# A nanobody against a DeoR-type regulator

How can one binder suit a surface that mixes oily side chains with charges of both signs? This site, on a putative DeoR-type transcriptional regulator from Pseudomonadota, is mostly helical and sets isoleucine and phenylalanine among glutamates, glutamines and an arginine. Covering the oily parts risks taking water away from polar groups that then need new partners.

The target, possibly one domain of the protein: MLASQRKQQILQILTEEKQVMSGELSQRFNVSEDSIRRDLRELAAEGKLQRVHGGALPVSAAIAPIETRKACRSPPSRRSPAPPPP

The starting nanobody: DVQLVESGGGLVQPGGSLRLSCAASESISSLAFLAWYRQGPGEQRELVAVIFIGDFTNYADSVKGRFTISRDNAKNMVYLLMSNLRPEDTAVYYCNRRSYSPWGQGTQVTVSS

A model of the two together, with the target as the first chain:
Amino acid sequence: MLASQRKQQILQILTEEKQVMSGELSQRFNVSEDSIRRDLRELAAEGKLQRVHGGALPVSAAIAPIETRKACRSPPSRRSPAPPPP
Amino acid sequence: DVQLVESGGGLVQPGGSLRLSCAASESISSLAFLAWYRQGPGEQRELVAVIFIGDFTNYADSVKGRFTISRDNAKNMVYLLMSNLRPEDTAVYYCNRRSYSPWGQGTQVTVSS
């Protein structure tokens, strides 16, 4: 699979899952996490997604911070603190 | 939401073949990907094979060259053709379309010498 095809697939997955994690994408595409992070950087530079720690969100979801999305929680560093208010 | 039901599992001897089926309740033609996972006794669930829009596929290294994922959009079916089965392929096999979707009952594959 060409890198350009992989980037298109990432955008389609992001539309369905509302977030992507680099580790999961690395497994699904059977490529290194560094290759995925490079793809995410390139897509973000094109304005097609928003990078976050460990993954990416859709640009339209930029209205909702990652901390307010349960699927995007960062348990080790944020286990006790409440998420930001809406 | 698209419901997915696994079937086609069974008992097979080493070196044998099985074809698993995943029946979808709705159209699968626009889904970003569909994947097969498996969970062996006492093990974590692992990705086995994935098929993307445009019929690009990827496989776990442990099954490359032995397993083939495919789909039939007209029938809303995803298949896993398993060949040259080994005892370590013994697991409950699941199909899924999203990381957060509920898992189905799965279908048991047992490879016994």

All structures here are models, and computation alone decides whether a swap strengthens binding, weakens it or leaves it alone. Each mutant is built on the incumbent, the best design so far, and compared with it. Numbering is sequential along each chain and follows no antibody scheme. Residues named here up to number 30 are the target's, and those from 31 onward are the binder's.

## The binding loops and the glutamate pair

What comes of tryptophan in place of Phe52, with phenylalanine in place of Tyr100? The pair is predicted to diminish binding sharply. In CDR2, Phe52 nestles against the target's Met1, Gln9, Arg28 and Phe29, while Tyr100 in CDR3 lies on Glu17 and hydrogen-bonds to the backbone of Glu16. The mutant has no reliable bound model. A larger ring may crowd position 52, but the lost hydroxyl could also contribute.

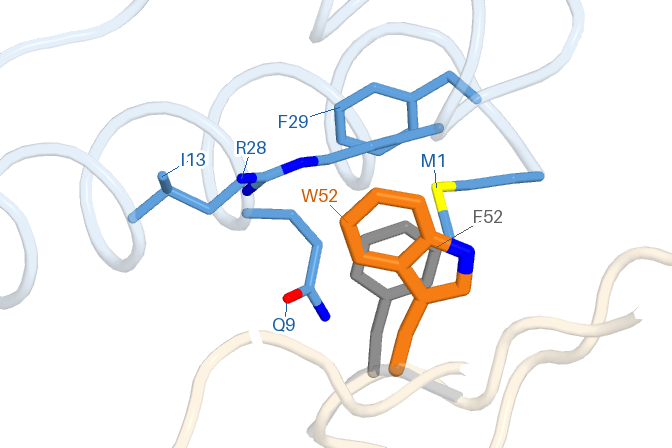
Tryptophan in place of Phe52 near target Met1, Gln9, Ile13, Arg28 and Phe29, with the old side chain gray, the new one orange and target residues blue. Throughout, dashed lines are the polar contacts of just the one model drawn; the text goes by what most predictions agree on, which may be fewer bonds.

How do tyrosines in place of Leu31 and Arg98 fare? They are predicted to diminish binding. Leu31 in CDR1 only grazes the target's Glu16, and Arg98 in CDR3 brushes Glu16 and Glu17. Such light contacts do not explain the loss, and the mutant's placement is uncertain.

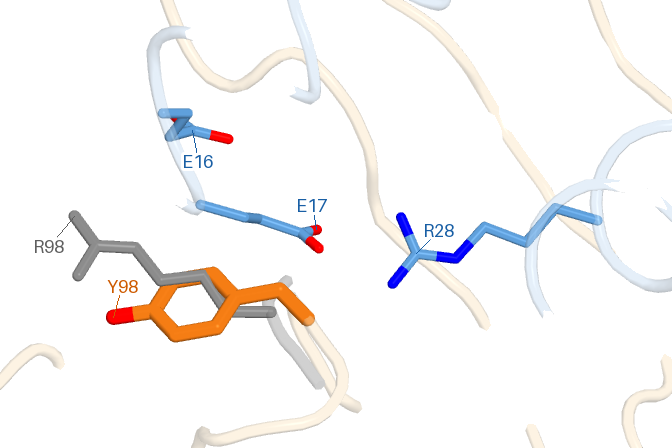
Tyrosine in place of Arg98, with target Glu16, Glu17 and Arg28.

What does glutamine in place of Arg97 do? This swap is predicted to diminish binding. The CDR3 arginine forms a salt bridge with the target's Glu16. Glutamine is polar but uncharged, so lost attraction is a plausible cause, though no dependable pose confirms it.

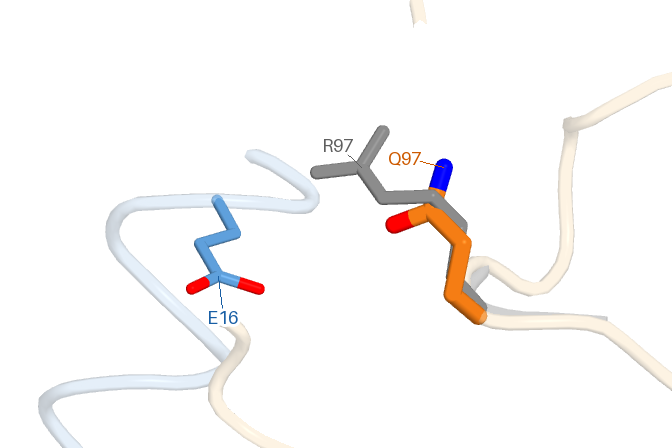
Glutamine in place of Arg97, with target Glu16.

And phenylalanine in place of Arg97? Binding is again predicted to diminish, with no settled pose. The ring offers Glu16 neither a charge nor a hydrogen-bond donor. Both results suggest that a positive side chain suits this spot.

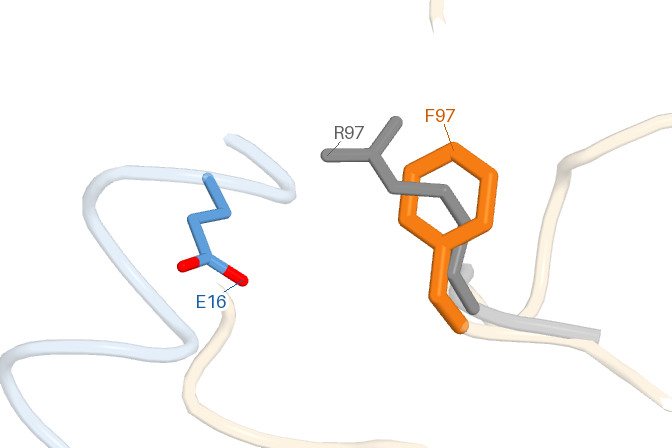
Phenylalanine in place of Arg97, with target Glu16.

What about glutamate in place of Tyr100? The prediction is diminished binding. Where tyrosine meets the target's Glu16 and Glu17, the mutant presents another negative charge. Repulsion is a reasonable inference, although the new contacts cannot be modelled reliably.

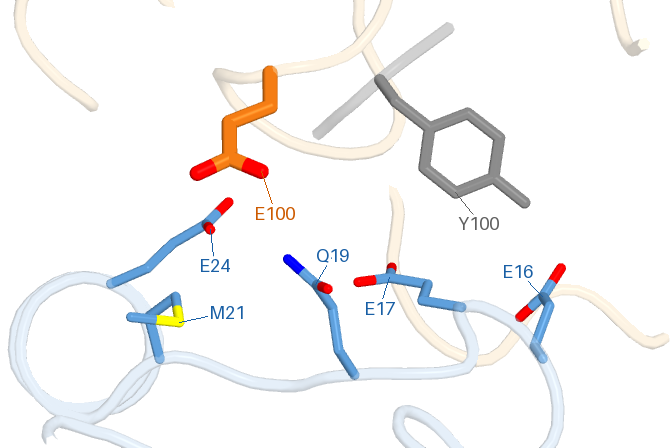
Glutamate in place of Tyr100, with target Glu16, Glu17, Gln19, Met21 and Glu24.

## The oily surface and its polar rim

How does the binder take glutamate in place of Phe33, plus tryptophan in place of Phe56? This mutant is predicted to diminish binding greatly. Phe33 in CDR1 covers the target's Ile13 and Arg28, and Phe56 in CDR2 rests on Met1 and Gln5. A charge beside isoleucine or added bulk at 56 could be responsible, and there is no trustworthy pose to separate them.

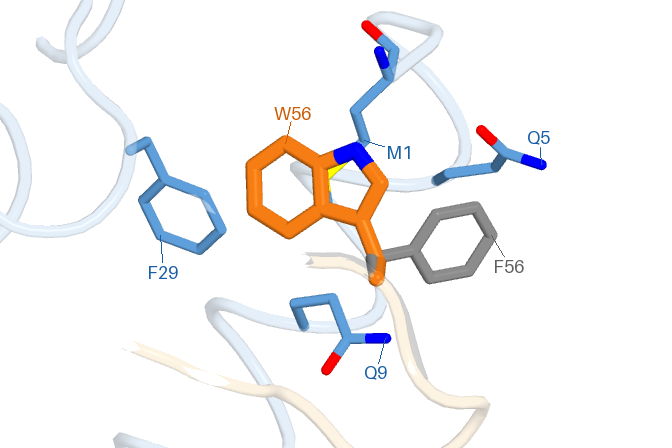
Tryptophan in place of Phe56, laid onto the earlier design's pose, with target Met1, Gln5, Gln9 and Phe29.

What follows from aspartate in place of Ser99? Binding is predicted to diminish steeply. This CDR3 serine hydrogen-bonds to the target's Glu17 through both backbone and side chain. Aspartate is larger and trades the hydroxyl for a like charge, which may explain why no convincing complex emerges.

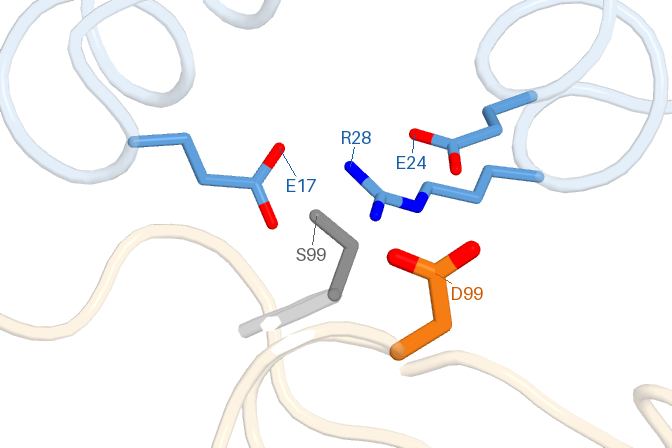
Aspartate in place of Ser99, laid onto the earlier design's pose, with target Glu17, Glu24 and Arg28.

What difference does tyrosine in place of Phe56 make? It is predicted to diminish binding, and the pose becomes uncertain. The swap adds only a hydroxyl to the ring that lies on the target's Met1 and Gln5. That group may lack room or a partner, but the contacts do not say.

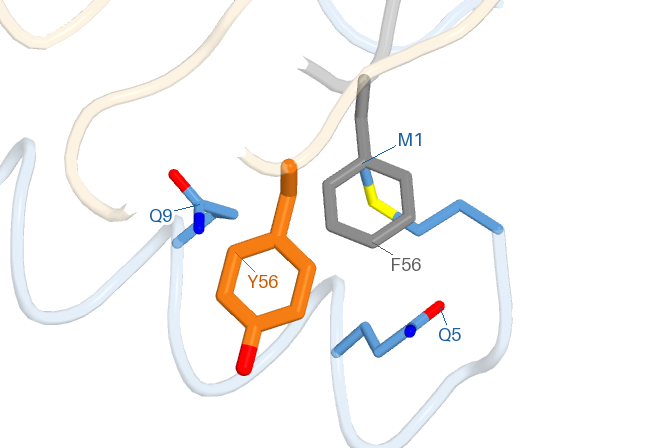
Tyrosine in place of Phe56, with target Met1, Gln5 and Gln9.

What happens with arginine in place of Ile53 and histidine in place of Tyr100? Together they are predicted to boost binding, and the mutant becomes the incumbent. Arg53 in CDR2 keeps the backbone hydrogen bond to the target's Gln9. His100 makes no lasting contact, so the tyrosine's interactions appear dispensable, while Ser99 gains a hydrogen bond to Arg28. Neither swap can be credited alone.

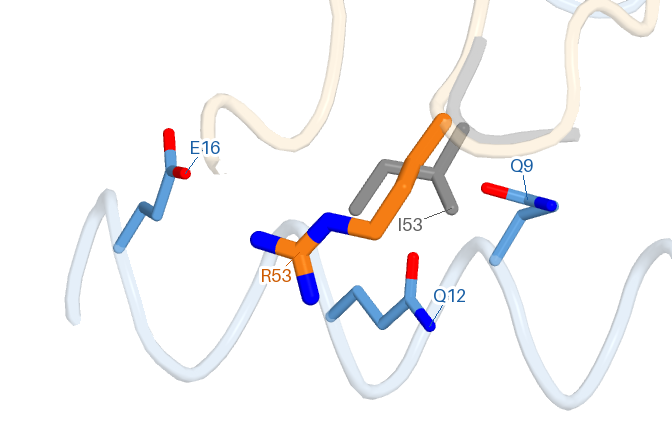
Arginine in place of Ile53, with target Gln9, Gln12 and Glu16.

## Close contacts along the helices

How does histidine in place of Ala32 turn out? It is predicted to diminish binding severely. This CDR1 alanine sits against the target's Gln12, Ile13 and Glu16, its backbone hydrogen-bonded to Glu16. The mutant finds no credible pose, probably because a ring cannot fit where the chains come so close.

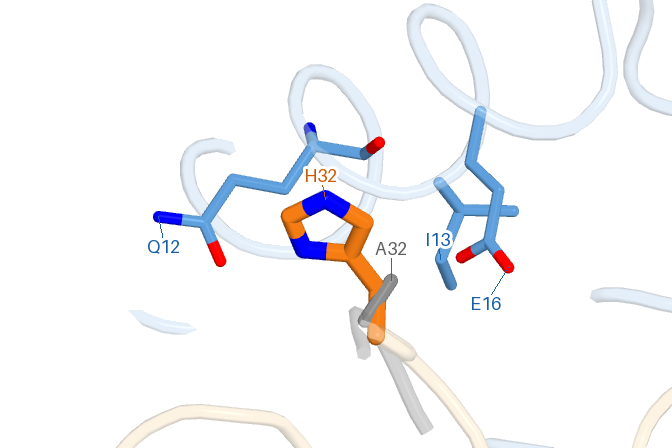
Histidine in place of Ala32, with target Gln12, Ile13 and Glu16.

What of arginine in place of Ala32, joined by alanine in place of Tyr59? Binding is predicted to diminish sharply here too, leaving no dependable model. In the incumbent, Tyr59 in CDR2 hydrogen-bonds to the target's Asn30 through its backbone, something alanine could also do. Crowding at 32 would fit the histidine result, though losing the tyrosine ring may also matter.

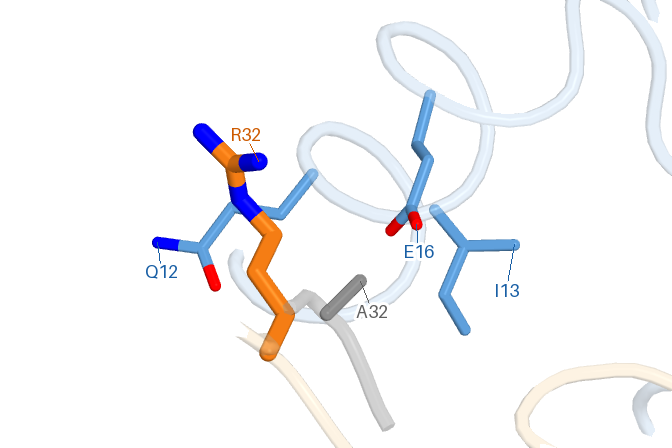
Arginine in place of Ala32, with target Gln12, Ile13 and Glu16.

Where does asparagine in place of Ser99 lead? It is predicted to diminish binding greatly, again without a firm pose. The incumbent's serine hydrogen-bonds to the target's Glu17, Glu24 and Arg28. Since neutral asparagine suffers as aspartate does, the hydroxyl's size and geometry seem to matter, beyond any effect of charge.

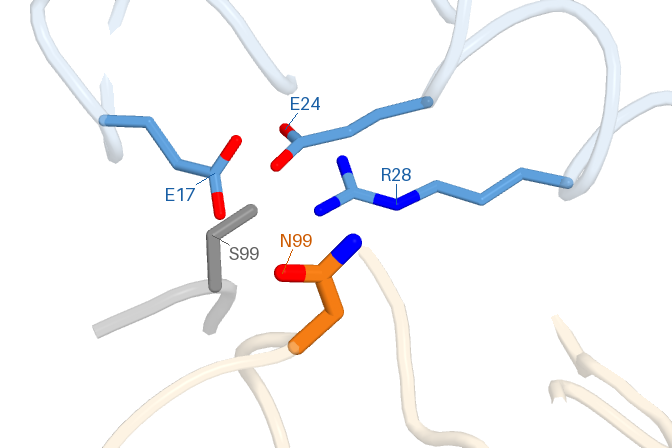
Asparagine in place of Ser99, laid onto the earlier design's pose, with target Glu17, Glu24 and Arg28.

What is the effect of isoleucine in place of Phe52? The swap is predicted to diminish binding drastically. Phe52 now spans the target's Met1, Gln9, Ile13, Arg28 and Phe29, whereas the mutant cannot be placed with confidence. Isoleucine is oily but short and branched, and with the tryptophan mutant it suggests a need for this particular ring shape.

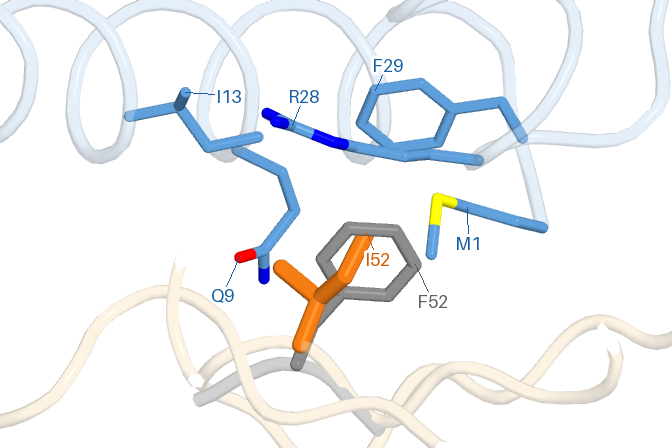
Isoleucine in place of Phe52, laid onto the earlier design's pose, with target Met1, Gln9, Ile13, Arg28 and Phe29.

## Around the target's Arg28 and Gln9

How do threonine in place of Asn58 and serine in place of Arg98 perform? They are predicted to boost binding greatly, and both pass into the new incumbent. In CDR2, Thr58 still leans on the target's Phe29, but hydrogen-bonds to the backbone of Arg28 where asparagine bonded to that of Phe29. Ser98 turns a glancing contact into a hydrogen bond with Glu17, and His100 gains one with Glu24.

Meanwhile Ser99 lets go of Glu17 and Arg97 loses its salt bridge to Glu16, so that bridge is not indispensable. Short hydroxyl side chains may let the loops settle better, but the two swaps' shares are unknown.

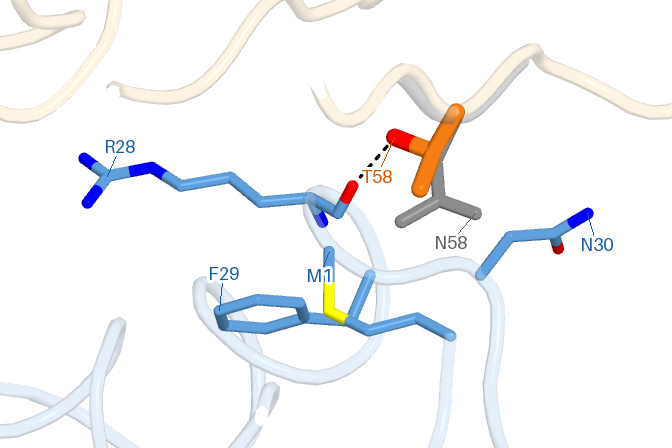
Threonine in place of Asn58, with target Met1, Arg28, Phe29 and Asn30.

What does glutamate in place of Arg53 bring? Binding is predicted to diminish. The backbone bond to the target's Gln9 survives, but arginine's packing against Gln12 disappears, and Phe52 loses touch with Ile13. A shorter, negative side chain probably suits this stretch of helix less well, with Glu16 nearby.

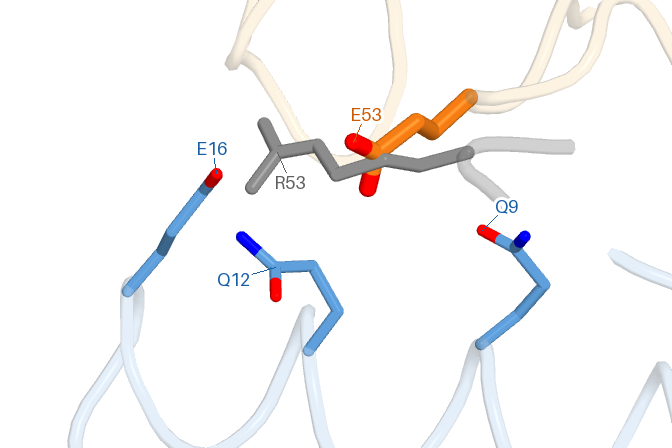
Glutamate in place of Arg53, with target Gln9, Gln12 and Glu16.

How about methionine in place of Phe33? It is predicted to boost binding, making this mutant the incumbent. Methionine stays against the target's Arg28 but gives up Ile13. Arg97 regains its salt bridge to Glu16 and Ser99 bonds to Glu24, while Ser98 releases Glu17. A flexible, nonpolar side chain may give CDR3 room to adjust.

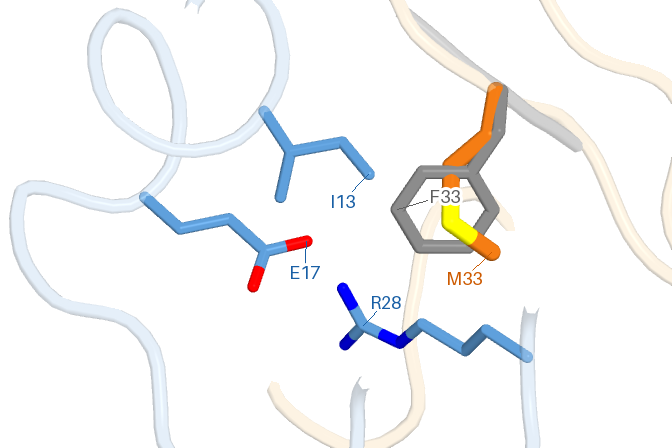
Methionine in place of Phe33, with target Ile13, Glu17 and Arg28.

What results from methionine in place of Phe56 and tryptophan in place of Thr58? The combination is predicted to diminish binding heavily, with no reliable pose, so the incumbent stays. It removes the ring resting on the target's Met1, along with the hydroxyl that bonds to Arg28's backbone beside Phe29. Either loss, or tryptophan's bulk, could be the cause.

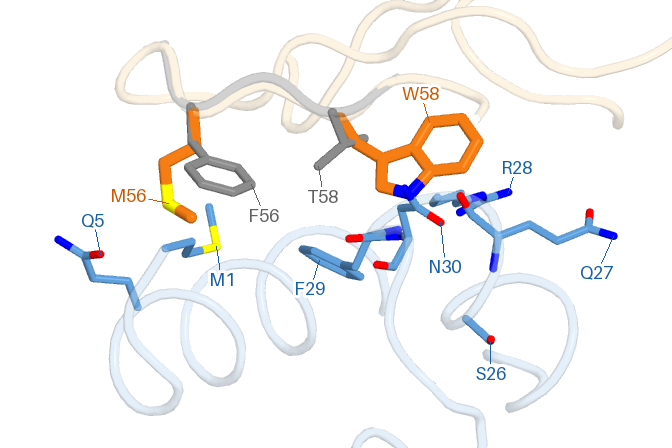
Tryptophan in place of Thr58 and methionine in place of Phe56, laid onto the earlier design's pose, with target Met1, Gln5, Ser26, Gln27, Arg28, Phe29 and Asn30.

## What the target wants

The best design carries Met33, Arg53, Thr58, Ser98 and His100. It has a confidently modelled interface and is predicted to bind far better than the start.

Its sequence: DVQLVESGGGLVQPGGSLRLSCAASESISSLAMLAWYRQGPGEQRELVAVIFRGDFTTYADSVKGRFTISRDNAKNMVYLLMSNLRPEDTAVYYCNRSSHSPWGQGTQVTVSS

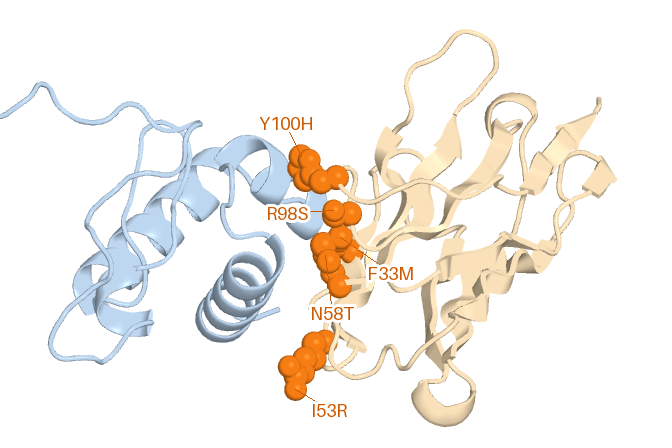
The final complex, with the target pale blue, the binder pale orange and side chains that differ from the start as orange spheres.

The predictions favor a closely fitted nonpolar center: phenylalanine at binder position 52 among the target's Met1, Gln9, Ile13, Arg28 and Phe29, another at 56 on Met1, tiny alanine at 32, and flexible methionine at 33 against Arg28. The binder's Leu47 and Val50 also cover Arg28, and Tyr59 and Asp61 bond to Asn30, though none is tested alone.

Around that center they favor arginine at 97 facing Glu16 and at 53 along Gln12, with serine at 99 bonding to Glu24. Thr58, Ser98 and His100 are also favored, though each arrives only in a paired swap.

They argue against acidic residues at 53, 99 and 100, larger side chains at 32 and 99, uncharged replacements at 97, and reshaping the rings at 52 and 56.